On this thiamine diphosphokinase from Flavobacteriia, the binder covers a stretch of beta strands, an acidic loop and the partly hydrophobic face of a neighbouring helix. Every structure here is a prediction, and every outcome is inferred from those structures rather than measured.

The target sequence: MQIEKDNVFEGEVLLFINGLPPKEFPDVSNFERIYCTDGAYSYLKRAGIKPNIVSGDFDSLKLDEVDEDVTKVYTPNQDLTDFEKAIFLIKNDGYSNIVVFGGSGMEQDHFLGNIHSLAKYKNELSIRCFDDYGVYFFCENTTTINGFNGKILSLIPFPEATKITSTGVKYPLEEEDLGLSKRIGTRNTITEDVVEITFTSGNLLVFIQFKK

The starting design, a 71-residue minibinder: MTEREKELDDLNLMIQYNLSRMKSLKAQAKKVSKKGDSEENKKKLKALKKEYLETLARFIKAAKKFIEVAQ

The binder's first helix makes most of the contacts, reaching from the target's Phe88 and Leu89, past the strand running from Thr71 to Tyr74, to Glu68 and Asp69 in the loop. Each design below mutates the parent, meaning the best binder so far, and is compared with it.

## Design 1: Y17L and Q28F

The binder's Tyr17 rests against the target's Ile53, Thr71, Val73 and Leu89 and hydrogen-bonds to Asp93, while Gln28 bonds to the backbone of the target's Asp69. The double variant shows much poorer predicted binding, with no reliable placement on the target. Each mutation removes a hydrogen-bonding group, so either could be responsible.

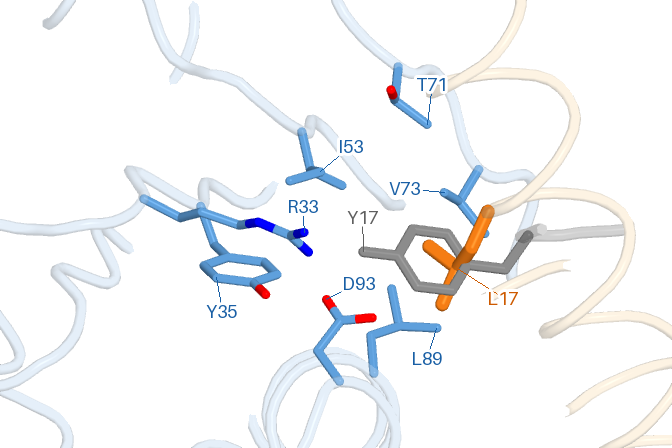
Y17L overlaid on the parent's pose near Ile53, Val73, Leu89 and Asp93, with the old side chain gray, the new one orange and target residues blue. The close-ups each come from a single predicted structure, whose polar contacts are dashed; the description keeps to bonds found in a majority of the models.

## Design 2: R21F

The binder's Arg21 hydrogen-bonds to the target's Thr71 and the backbone of Asn52, though it lies near another positive charge, the target's Arg33. In the R21F variant, the modelled interaction is greatly weakened, and no convincing pose emerges. Those hydrogen bonds, which phenylalanine cannot make, probably matter more than relieving the repulsion.

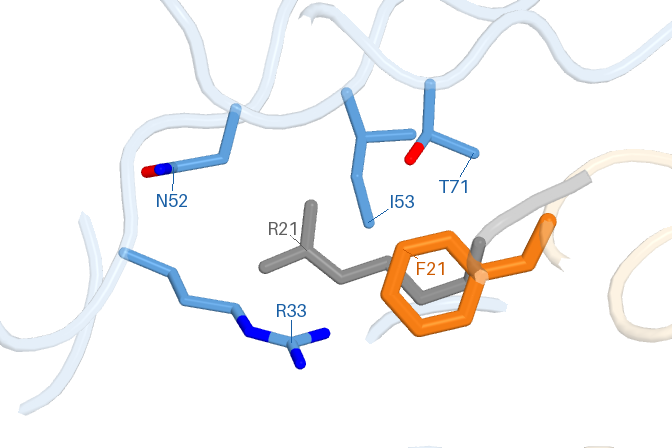
R21F beside the target's Arg33, Asn52, Ile53 and Thr71.

## Design 3: A27G and Q28N

Ala27 lies against the target's Glu68 and Asp69, next to Gln28 and its bond to the Asp69 backbone. Predicted affinity decreases. Gly27 loses steady contact, Asn28 bonds instead to the target's Lys72 and the backbones of Glu68 and Val70, and the binder shifts. Its Gln16 loses a bond to Tyr74, and its Tyr17 leaves Ile53. The new contacts apparently fail to repay those losses.

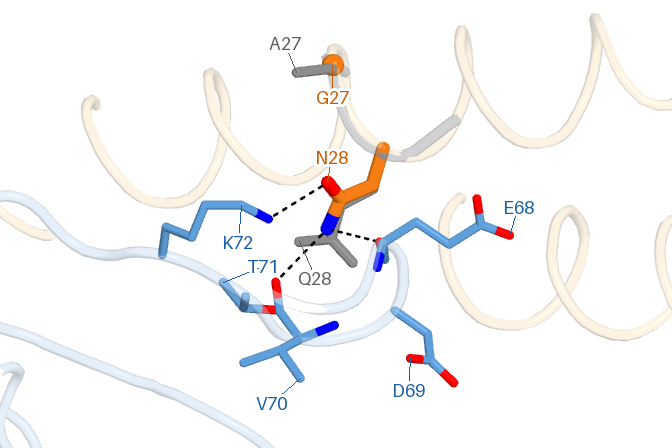
A27G and Q28N along the target's Glu68 to Lys72, with the parent overlaid on the new pose.

## Design 4: M14I and S24W

Met14 touches the target's Phe88 and Asn92, and Ser24 sits against Asp69 and Thr71, hydrogen-bonding to the latter. This variant shows far poorer computed binding and no dependable pose. Tryptophan may be too large for serine's space, although isoleucine, which suits helices less well than methionine, could contribute.

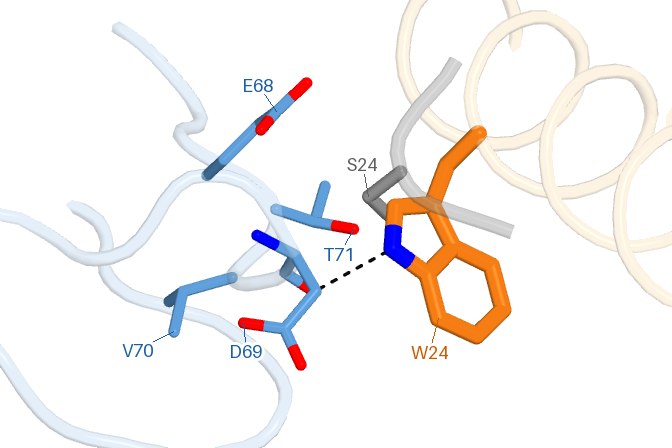
S24W beside the target's Glu68, Asp69, Val70 and Thr71.

## Design 5: K30R

The binder's Lys30 has no steady contact with the target. In the K30R variant, the predicted interaction is preserved. Arginine forms a salt bridge with the target's Glu68, but an exposed ion pair competes with water and may add little. The parent stays.

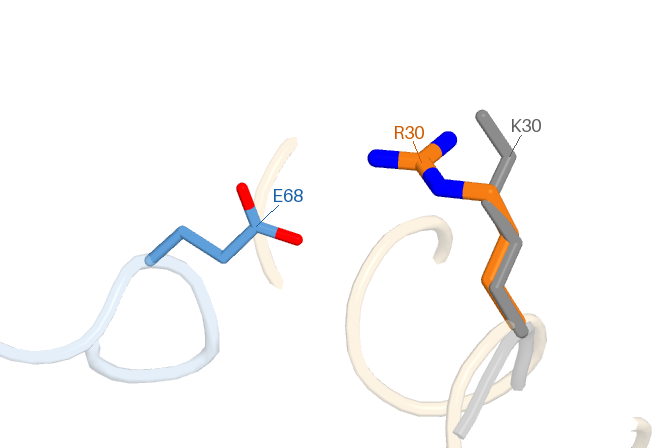
K30R and the target's Glu68.

## Design 6: L13F

Leu13 nestles against the target's Thr75, Phe88 and Leu89. Following L13F, expected affinity falls. Phenylalanine keeps all three neighbours and adds the target's Val73, so the contacts alone don't explain the decline. A rigid ring may simply fit less comfortably.

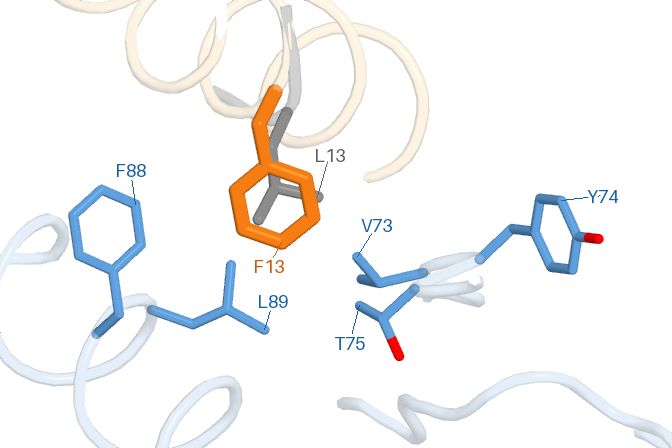
L13F among the target's Val73, Thr75, Phe88 and Leu89.

## Design 7: Y17W and N18Y

Tyr17 spans the target's hydrophobic patch and bonds to Asp93, whereas Asn18 has no steady partner. The variant shows much poorer predicted binding, without a trustworthy pose. The two effects aren't separated, but tryptophan, like leucine earlier, lacks the hydroxyl that reaches Asp93 and has a different shape.

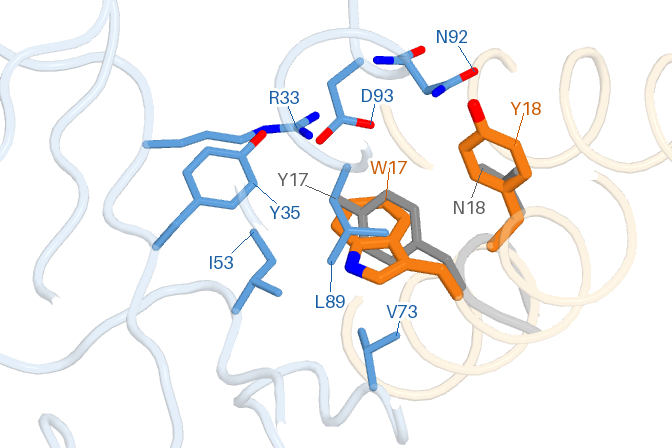
Y17W and N18Y overlaid on the parent's pose near the target's Ile53, Val73, Leu89, Asn92 and Asp93.

## Design 8: M1K and L19A

Neither Met1, at the binder's tip, nor Leu19, in its first helix, steadily touches the target. In this variant, the modelled interaction is strengthened, and it becomes the parent. Lys1 only grazes the target's Asp79, Ala19 makes no lasting contact, and the binder's Lys31 now leans on Asp69. That last contact also appeared with K30R and L13F, so the contacts leave the gain largely unexplained.

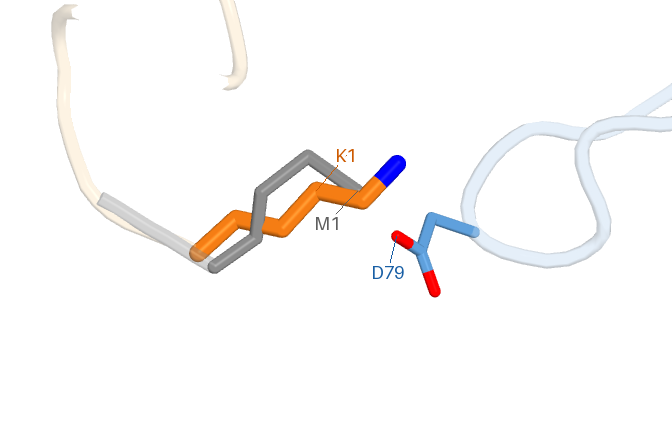
M1K and the target's Asp79.

## Design 9: S24K

Ser24 tucks against the target's Asp69 and offers its hydroxyl to Thr71. Predicted affinity drops sharply after S24K, and the binder finds no settled position. Lysine might seem a good match for an acidic loop, but this result, alongside the tryptophan variant, suggests room for only a small side chain.

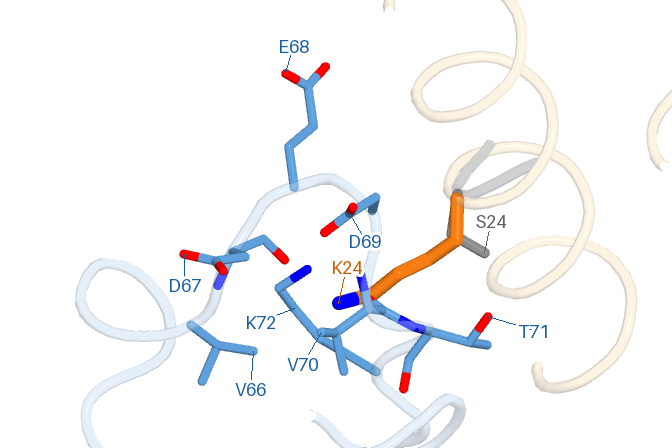
S24K overlaid on the parent's pose beside the target's Val66 to Lys72.

## Design 10: R21Y and E51D

Arg21 bonds to the target's Thr71, and Glu51, on the binder's second helix, forms a salt bridge with the target's Arg33. The pair shows far poorer computed binding. Tyr21 hydrogen-bonds to Arg33 and touches Thr71 and Val73, while the shorter Asp51 hardly reaches Arg33. The binder shifts, pulling its Leu13 off Thr75 and Leu89. Both mutations may contribute, though a ring at position 21 has again fared badly.

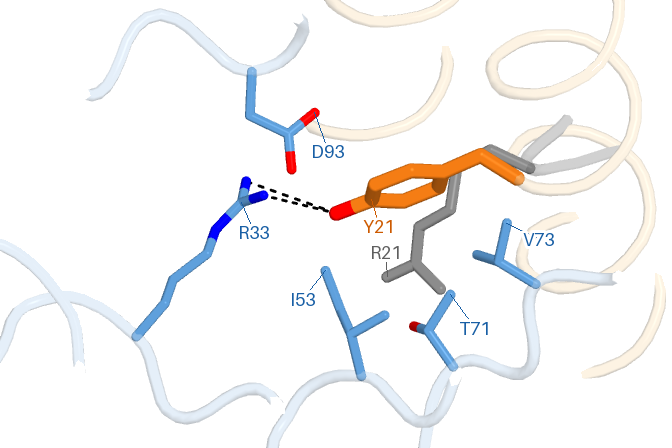
R21Y near the target's Arg33, Thr71 and Val73, with the parent overlaid on the new pose.

## Design 11: A27Y

Ala27 meets the target's Glu68 and Asp69. In the A27Y variant, the predicted interaction is about the same, and the parent is kept. Tyrosine touches the same two residues, suggesting that this edge of the interface has room for bulk but little use for it.

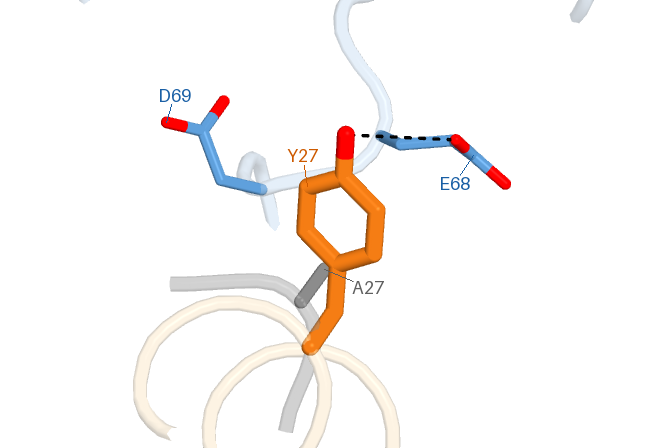
A27Y against the target's Glu68 and Asp69.

## Design 12: K31E and E51Y

Lys31 forms a salt bridge with the target's Asp69, close to the target's Lys50, and Glu51 pairs with Arg33. Modelled affinity decreases steeply. Glu31 faces the like charge of the target's Glu68, and Tyr51 keeps a hydrogen bond and packing with Arg33 but no charge pairing. The binder's Arg21 also trades its Thr71 bond for a salt bridge to Asp93. Giving up both original ion pairs is a plausible cause.

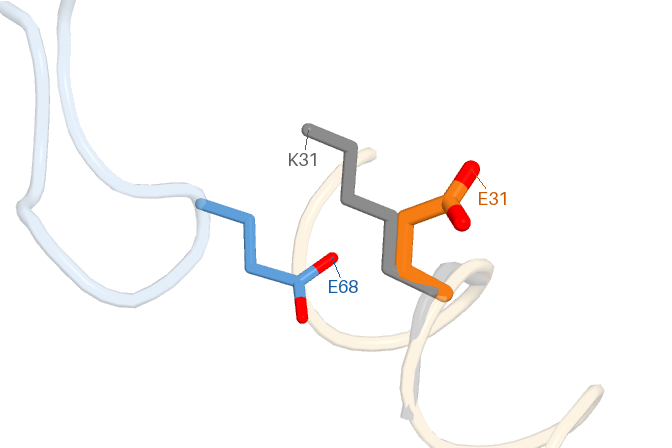
K31E near the target's Glu68, with the parent overlaid on the new pose.

## Design 13: K1N and L13E

Lys1 brushes the target's Asp79, and Leu13 sits on Thr75, Phe88 and Leu89. This variant shows much poorer predicted binding and cannot be placed with confidence. Pressing a charged glutamate onto a hydrophobic patch is the likelier culprit, although K1N isn't tested alone.

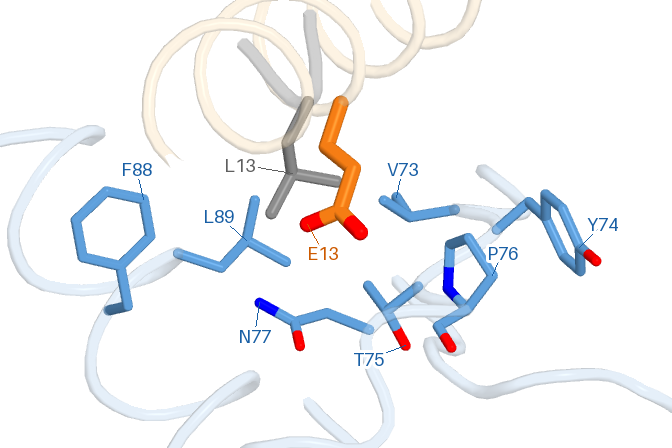
L13E near the target's Val73, Thr75, Phe88 and Leu89.

## Design 14: M14L

Met14 lies against the target's Phe88 and Asn92. In the M14L variant, the computed interaction is strengthened, making this the new parent. Leucine keeps the same partners, so the contacts offer no clear reason. It may cover them with less flexibility to lose than methionine, while suiting the helix better than isoleucine.

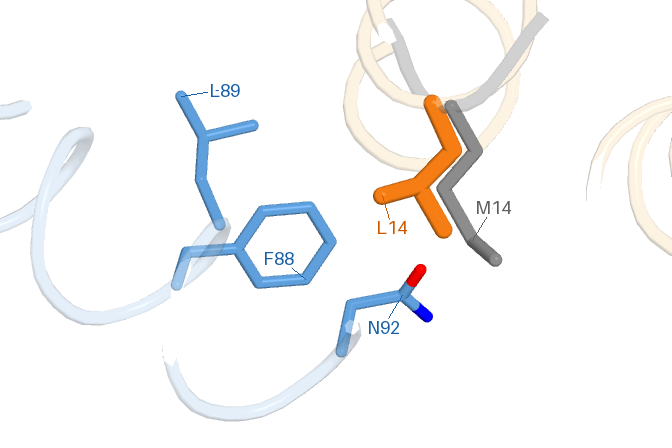
M14L beside the target's Phe88, Leu89 and Asn92.

## Design 15: N12A and N18Y

Asn12 has no steady target contact, and in this parent Asn18 just skims the target's Asn92. Predicted affinity increases, and both mutations are kept. Ala12 stays clear of the target, and Tyr18 lightly touches Asn92 and Asp93. The binder's Arg58 exchanges its proximity to the target's Arg33 for a salt bridge with Asp93. That exchange could help, as could alanine's preference for helices, but neither mutation can be credited alone. Since Tyr18 is tolerated here, Y17W looks the likelier problem in design 7.

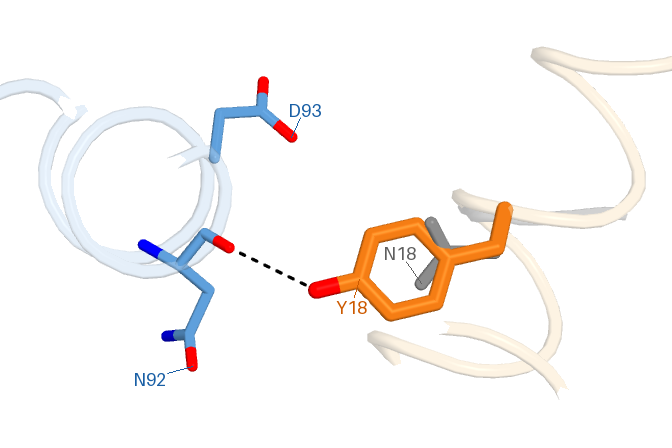
N18Y beside the target's Asn92 and Asp93.

## The resulting binder

Design 15 is the best overall. It carries M1K, N12A, M14L, N18Y and L19A, has a confidently modelled interface and is predicted to bind far better than the starting design.

Its sequence: KTEREKELDDLALLIQYYASRMKSLKAQAKKVSKKGDSEENKKKLKALKKEYLETLARFIKAAKKFIEVAQ

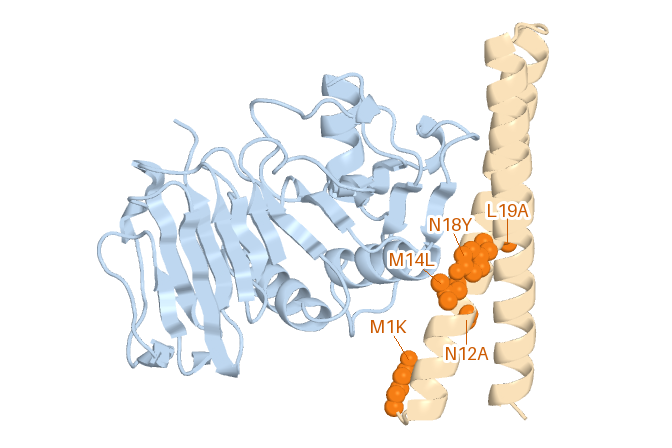
The final complex, with the target pale blue, the binder pale orange and side chains that differ from the start as orange spheres.

## What this target wants

The predictions favor a helix with leucines at binder positions 13 and 14 covering the target's Phe88, and a tyrosine at 17 that spans Ile53, Val73 and Leu89 while bonding to Asp93. Along the strand, they favor arginine at 21 and a small serine at 24, both bonding to the target's Thr71. The binder's Gln16, Ser20 and Gln28 add hydrogen bonds to the target's backbone, though only Gln28 was varied.

Around this core, the best model pairs opposite charges: the binder's Lys31, Glu51 and Arg58 with the target's Asp69, Arg33 and Asp93, respectively. Positions 27 and 30 accept tyrosine and arginine without predicted gain. The predictions argue against rings at 21, bulk at 24 and phenylalanine at 13. Less certainly, because these mutations came in pairs, they also disfavor replacing Tyr17 or Gln28, or placing an acid at 13 or 31.